# Side-chain changes in a minibinder against a barstar domain-containing protein

The binder covered a surface of β-strands and adjoining loops on a barstar (barnase inhibitor) domain-containing protein from Eubacteriales, where tyrosine rings lay alongside aliphatic and polar side chains. All structures and outcomes described here were predicted by computation, and none was tested in an experiment.

Target sequence: MITTDTFVFYEHEGEFIHIADCSISEIQNSRGRLEYLEGYISIQYYGTELAGAAYYDNIIPLWKNIIDGLSEYSENRNTIIFFPDNASTMTLHSVNQIQIVLGLNESHYALTEKEFFHALLTSAREFFEWLGDGVYTKKSRQLEMVLVNLR

Starting binder, 63 residues: MSERRRFVLEAVEDMTAEEFQRLITAIVEDYAENGGTDMSEDELVELIEAMLEVHEEALRRRQ

A model of the two together, with the target as the first chain:
Amino acid sequence: MITTDTFVFYEHEGEFIHIADCSISEIQNSRGRLEYLEGYISIQYYGTELAGAAYYDNIIPLWKNIIDGLSEYSENRNTIIFFPDNASTMTLHSVNQIQIVLGLNESHYALTEKEFFHALLTSAREFFEWLGDGVYTKKSRQLEMVLVNLR
Amino acid sequence: MSERRRFVLEAVEDMTAEEFQRLITAIVEDYAENGGTDMSEDELVELIEAMLEVHEEALRRRQ
């Protein structure tokens, strides 16, 4: 099973915490502002970590870049997603009727497209709901319809 | 290529998730690099679907 999860840095704990274990209000109260919220998106393939804490960045624009890149993918079957602050890239390109290749810098992973997008877009919707961003919550839901449910 | 298909399907049944991911990625990248000289895209997709079914069934039985 492909799983994805969002972690954000919680200054009082000095560690990354899953967004299910905190609220945006708790993060705002501890920081006062959300100009730069460190986080990462965990991507696992049947318990094997494909992406983890080494890919941390400003999590809000990272998720937005991913959603915008998935919009591009839905039209062109290929996209390059740049991390906001670190030099990493995520690439997605269609390779056949059932598979996508996920690129994380130099590493490439052939994944079942429907399973990957279901996990990724579920996590995106959860993140934007947690953040309170209705625009990107709606975009994530629309992409889920196009890339998962109608496929 | 039913002998190749059967050999591959027998091999993937006992693989770990990490081994399987490495195998399927290698197959897909080799096809992309070599332009499918040995196999059509439809044949590749059929093989991959069979590999996924066998490997995922094996993982479920281990749970």
């Amino acid at each position: 099973m492909i799983t994805t999860d969002t972690f954000v840095f919680y200054e009082h704990e000095g560690e990354f915490i899953h967004i299910a274990d905190c609220s945006i209000s708790e993060i705002q109260n501890s920081r006062g502002r959300l100009e730069y919220l460190e986080g990462y998106i965990s991507i696992q393939y049947y318990g094997t970590e494909l992406a983890g804490a080494a890919y941390y960045d400003n999590i809000i624009p990272l998720w937005k870049n991913i959603i915008d890149g998935l919009s591009e993918y839905s039209e062109n079957r290929n996209t390059i997603i740049f991390f906001p602050d670190n030099a990493s890239t995520m690439t997605l390109h269609s390779v056949n009727q059932i598979q996508i290749v996920l690129g994380l810098n130099e590493s490439h992973y052939a994944l079942t497209e429907k399973e990957f997008f279901h996990a990724l877009l579920t996590s995106a919707r959860e993140f934007f709901e947690w953040l309170g961003d209705g625009v990107y919550t709606k975009k994530s839901r629309q992409l889920e319809m196009v890339l998962v449910n109608l496929r | 290529m039913s002998e190749r298909r059967r050999f591959v399907l027998e091999a993937v049944e006992d693989m770990t998730a990490e081994e399987f991911q490495r195998l399927i990625t290698a197959i897909v990248e080799d096809y992309a690099e070599n332009g499918g000289t040995d196999m059509s895209e439809d044949e590749l997709v059929e093989l991959i679907e069979a590999m996924l079914e066998v490997h995922e069934e094996a993982l479920r039985r281990r749970q």

In the starting design, binder helix 2 lay across target Tyr45, Tyr46, Val95, Gln99 and the strand from His108 to Ala110. Helix 3 met target Ile98 and Gln99 near one end and Tyr46 near the other.

## Trial 1: Ala17Trp

For binding to the target, Ala17Trp was predicted to be detrimental. Ala17, in binder helix 2, had rested against target Tyr46, and with tryptophan the binder could not be placed reliably. The indole may have been too large for a space occupied by a methyl group.

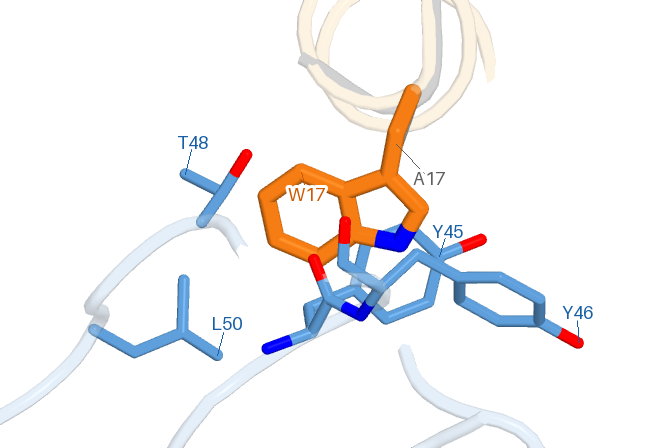
Ala17Trp near target Tyr45, Tyr46, Thr48 and Leu50, with the old side chain in gray, the new one in orange and target residues in blue. Here and below, any dashes link polar atoms that lie close in one sampled model; the text goes by what most predictions agree on, which may be fewer bonds.

## Trial 2: Leu59Lys

Compared with the running best, still the starting design, Leu59Lys gave worse predicted binding. Leu59, in binder helix 3, had also touched target Tyr46, whereas the variant had no well-defined binding mode. A flexible, charged side chain was probably a poorer partner for the ring.

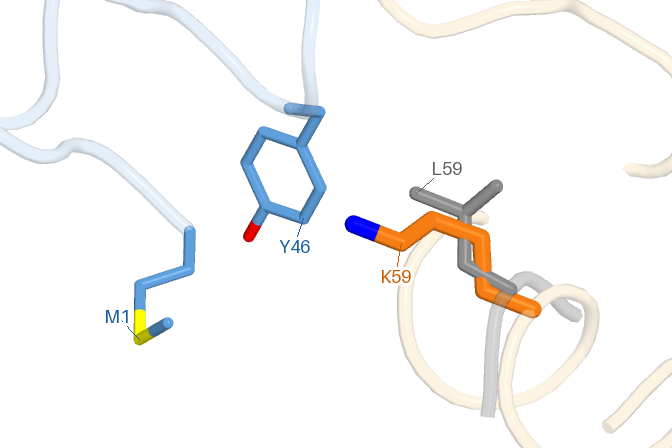
Leu59Lys with target Met1 and Tyr46.

## Trial 3: Leu52His

The Leu52His variant was set against the running best, and its predicted binding was superior. Leu52, in binder helix 3, had only grazed target Thr112, but histidine hydrogen-bonded to target Tyr45 and lay against Tyr46. A polar ring plausibly suited these tyrosines by offering both a flat face and a hydrogen-bonding nitrogen.

Binder Tyr31 also gained contact with target Val95, while binder Ile48 and Leu59 lost their packing against target Gln99 and Tyr46, respectively. The change was carried forward.

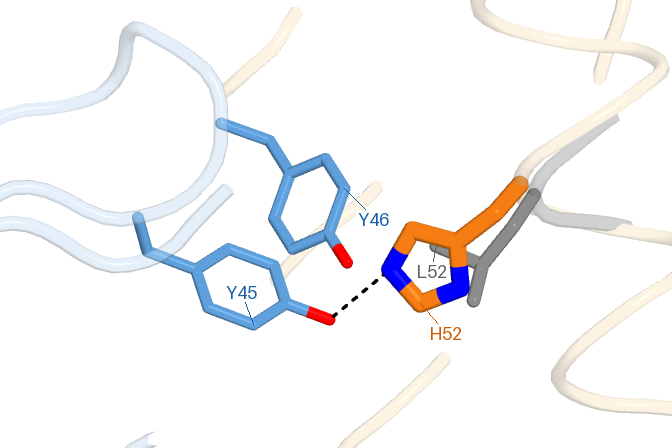
Leu52His with target Tyr45 and Tyr46.

## Trial 4: Ile48Val

For modelled binding, Ile48Val was essentially neutral. Both residues at this helix 3 position only brushed target Gln99, which binder Leu44 contacted in the variant. One methyl group apparently mattered little at so marginal a contact, and isoleucine was retained.

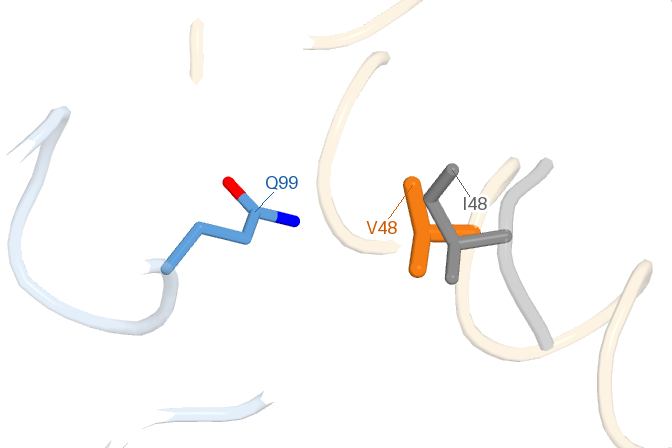
Ile48Val with target Gln99.

## Trial 5: Glu29Ser

Relative to the running best, Glu29Ser was predicted to bind worse. Glu29, in binder helix 2, had formed a hydrogen bond with target His108, and the serine variant yielded no dependable complex. Serine was probably too short to reach that strand, although this trial could not separate loss of the bond from loss of bulk.

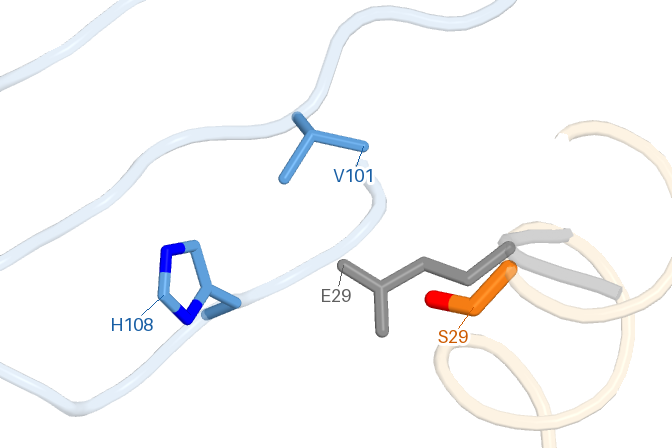
Glu29Ser with target Val101 and His108.

## Trial 6: Tyr31Arg

Set against the running best, the Tyr31Arg variant showed inferior computed binding. The tyrosine in binder helix 2 had covered Val95 in a target loop, and arginine left the binder's placement uncertain. The nonpolar valine likely favored an aromatic ring over a charged group.

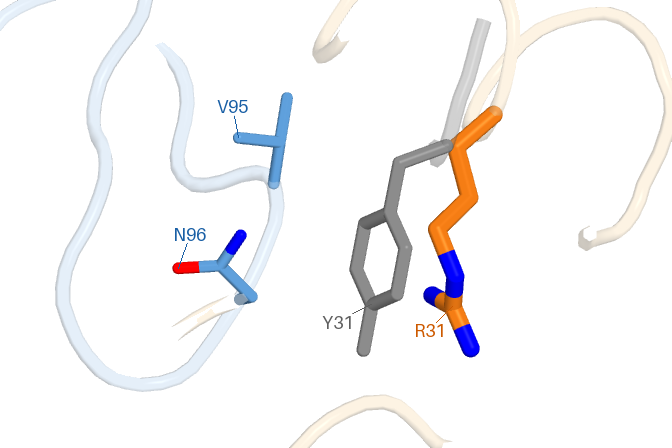
Tyr31Arg with target Val95 and Asn96.

## Trial 7: Val45Asn/Glu49Ala

For binding to the target, Val45Asn/Glu49Ala was predicted to be beneficial. In binder helix 3, Asn45 lay against target Ile98 as valine had, while position 49 made no persistent target contact in either the running best or the variant.

These contacts did not explain the gain. An amide may suit the partly polar target loop, and alanine generally favors helices, but neither change was tried alone. Both were carried forward.

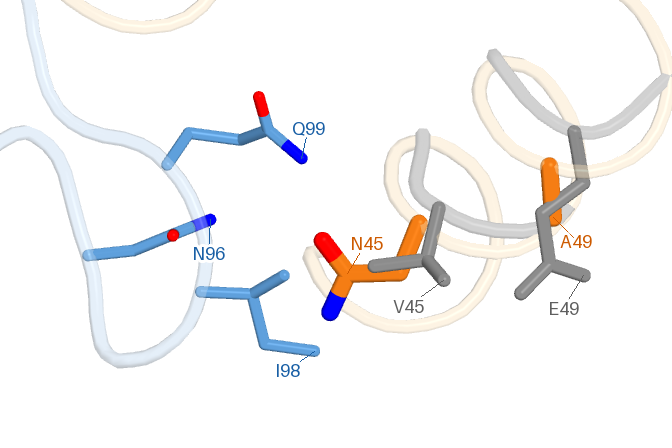
Val45Asn/Glu49Ala with target Asn96, Ile98 and Gln99.

## Trial 8: Glu29Leu

Glu29Leu and the running best were about equivalent in predicted binding. Leucine gave up the hydrogen bond to target His108 for a glancing contact with target Val101, and binder Thr25 lost packing against target His108 and Ala110. Together with the serine result, this suggested that side-chain size or helix stability mattered more here than the bond itself. Glutamate was retained.

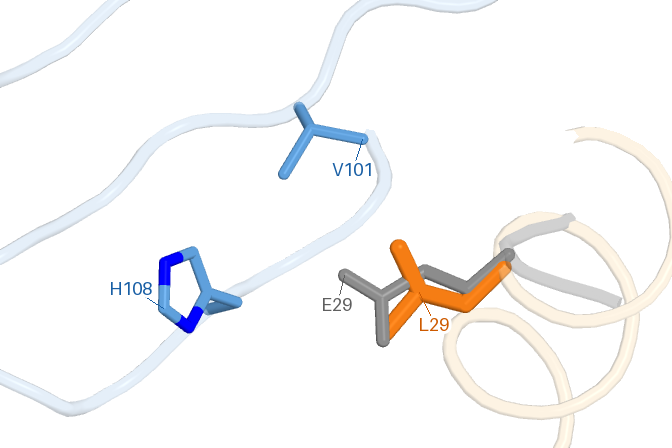
Glu29Leu with target Val101 and His108.

## Trial 9: Ile24Met

When the Ile24Met variant was compared with the running best, its modelled binding was inferior. Either side chain at this helix 2 position only skimmed target Tyr45 and Ala110. However, binder Ala17 lost contact with target Gly47 and Thr48, and the backbone of binder Glu18 lost a hydrogen bond to that threonine. The longer methionine may have shifted the start of the helix.

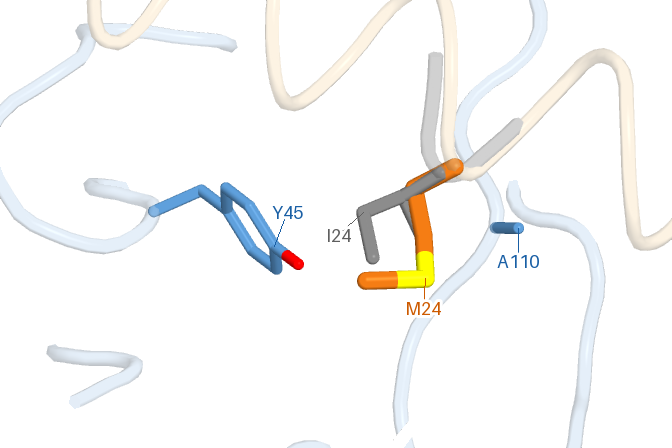
Ile24Met with target Tyr45 and Ala110.

## Trial 10: Thr25Lys

Thr25Lys was predicted to be strongly detrimental to binding. Thr25, in binder helix 2, had nestled against target His108, Tyr109 and Ala110 and hydrogen-bonded to the Ala110 backbone. With lysine, no reliable arrangement emerged. A long, charged chain probably could not replace a compact hydroxyl-bearing residue so close to the strand.

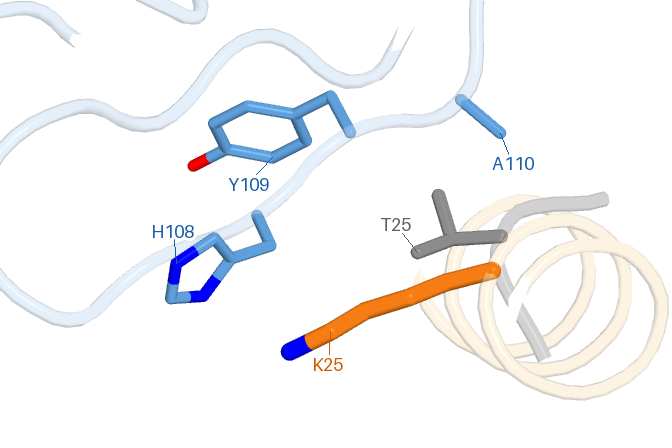
Thr25Lys with target His108, Tyr109 and Ala110.

## Trial 11: Glu41Tyr

Against the running best, Glu41Tyr came out far worse in computed binding. This helix 3 position touched target Asn96 before and after, so the local contact did not explain the drop. Distant binder Ala17 lost contact with target Gly47 and Thr48, possibly because the bulky ring tilted the binder.

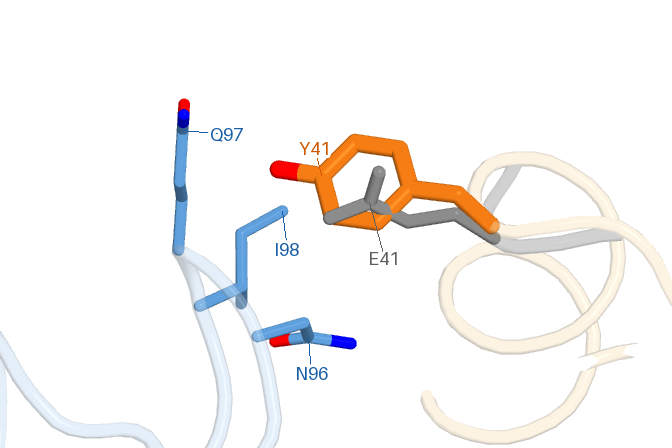
Glu41Tyr with target Asn96, Gln97 and Ile98.

## Trial 12: Gln21Tyr

The Gln21Tyr variant was set against the running best, and its predicted binding was far inferior. Gln21, in binder helix 2, had fitted among target Tyr45, Leu50 and Tyr109 while hydrogen-bonding to the backbone of target Ala110. The variant could not be positioned with confidence. A rigid ring presumably reproduced neither the slender fit nor the hydrogen bond.

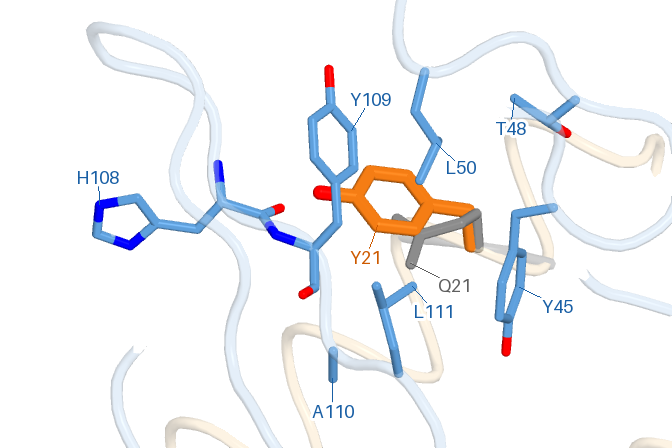
Gln21Tyr with target Tyr45, Leu50, Tyr109, Ala110 and nearby residues.

## Trial 13: Ala32Glu

For binding to the target, Ala32Glu was predicted to be highly beneficial. Ala32, in binder helix 2, had touched target Val95, and glutamate kept that contact while adding a hydrogen bond to target His93. Its methylene groups could plausibly lie on the valine as the carboxylate reached the imidazole. Elsewhere, binder His55 gained packing against target Tyr46 and a hydrogen bond to its backbone. The change was carried forward.

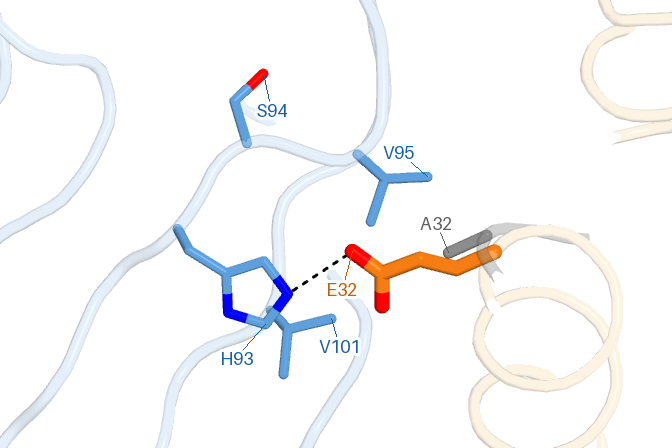
Ala32Glu with target His93, Ser94, Val95 and Val101.

## Trial 14: Glu32Ser

Compared with the new running best, Glu32Ser gave much worse predicted binding. Serine still touched target Val95 but made no bond to His93. Hydrogen bonds from binder Asn45 to target Asn96 and from binder His55 to the target Tyr46 backbone also disappeared, as did contact between binder Gln21 and target Leu50. Since alanine and serine both fell well short of glutamate, its reach and perhaps its charge appeared important.

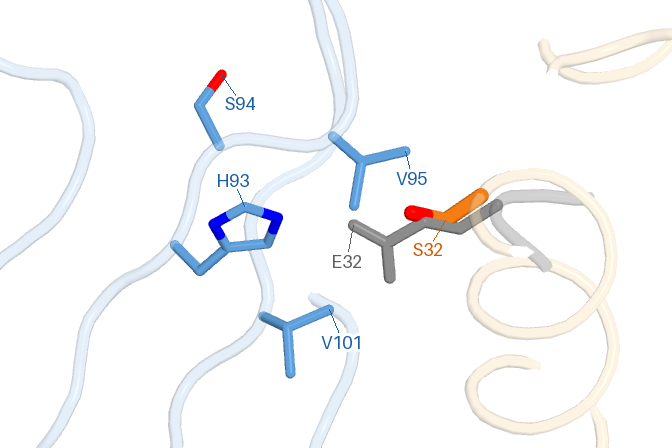
Glu32Ser with target His93, Ser94, Val95 and Val101.

## Trial 15: Val28Ile

Set against the running best, the Val28Ile variant was far inferior in modelled binding. Both residues at this helix 2 position sat against target Val95, Gln99 and Ala110. The losses lay elsewhere: binder Ala17 and Gln21 parted from target Thr48 and Leu50, respectively, and binder His55 lost its bond to the target Tyr46 backbone. The extra methyl group may have acted as a wedge in an already filled site.

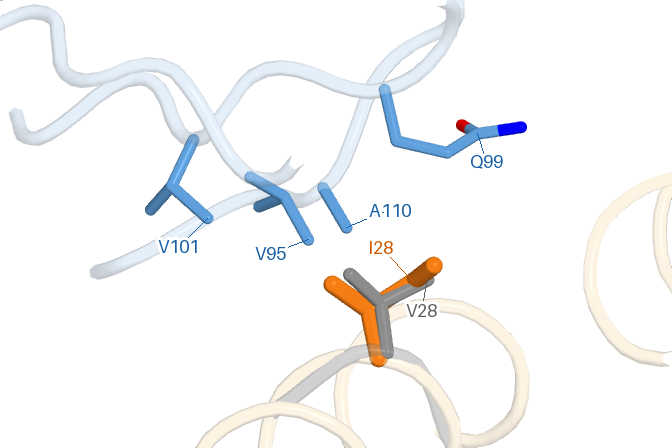
Val28Ile with target Val95, Gln99, Val101 and Ala110.

## Trial 16: His55Phe

For predicted binding, His55Phe was beneficial. Phenylalanine in binder helix 3 stayed against target Tyr46 but could not form histidine's hydrogen bond to the backbone. Binder Ala17 exchanged its contacts with target Gly47 and Thr48 for one with Tyr46, binder Phe20 also reached that tyrosine, and binder Ile24 settled against target Ala110. Fuller nonpolar enclosure of the tyrosine seemingly outweighed the lost hydrogen bonding, and the change was kept.

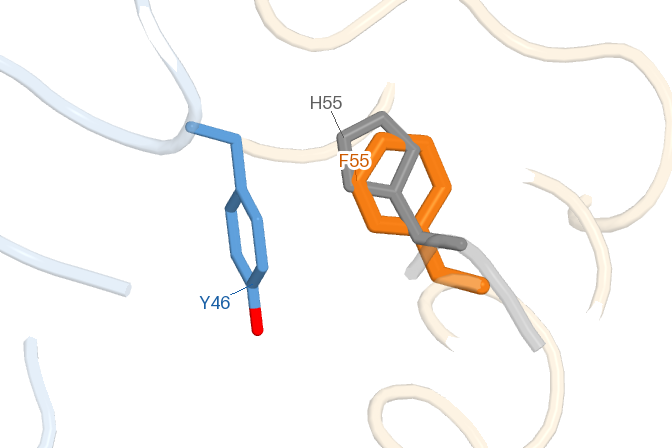
His55Phe with target Tyr46.

## Leu52His/Val45Asn/Glu49Ala/Ala32Glu/His55Phe

The best design overall combined these five changes. Its predicted binding was far better than that of the starting design, and its interface was modelled with confidence.

Final binder: MSERRRFVLEAVEDMTAEEFQRLITAIVEDYEENGGTDMSEDELNELIAAMHEVFEEALRRRQ

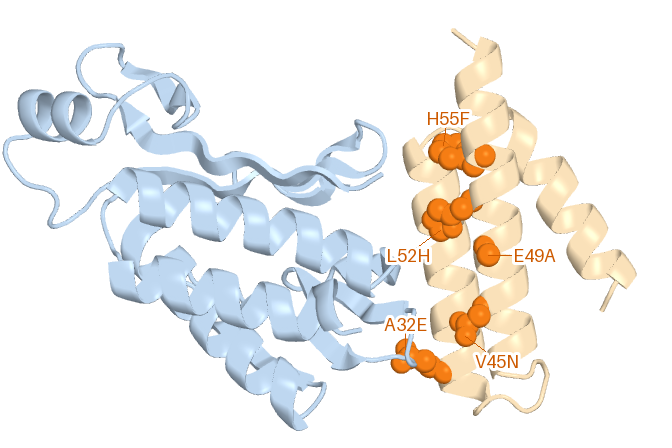
The final complex, with the target in pale blue, the binder in pale orange and side chains that differ from the start as orange spheres.

On binder helix 2, the predictions favored a close fit to the target strands: Gln21 and Thr25 to hydrogen-bond with the backbone of target Ala110, and a compact valine at position 28. They also favored an aromatic residue at 31 against target Val95, and a glutamate at 32 long enough to reach target His93. Binder position 29 accepted either glutamate or leucine.

Around target Tyr45 and Tyr46, the predictions favored a small residue at binder position 17, a hydrogen-bonding histidine at 52, and nonpolar side chains at 55 and 59. Binder Phe20 and Glu56 also contacted this patch but were never varied. Near the target loop bearing Asn96 and Ile98, binder Asn45 and Ala49 were favored as a pair.

The predictions argued against large rings at binder positions 17, 21 and 41, methionine at 24, even one extra methyl group at 28, serine at 29 or 32, and long, positively charged side chains at 25, 31 and 59.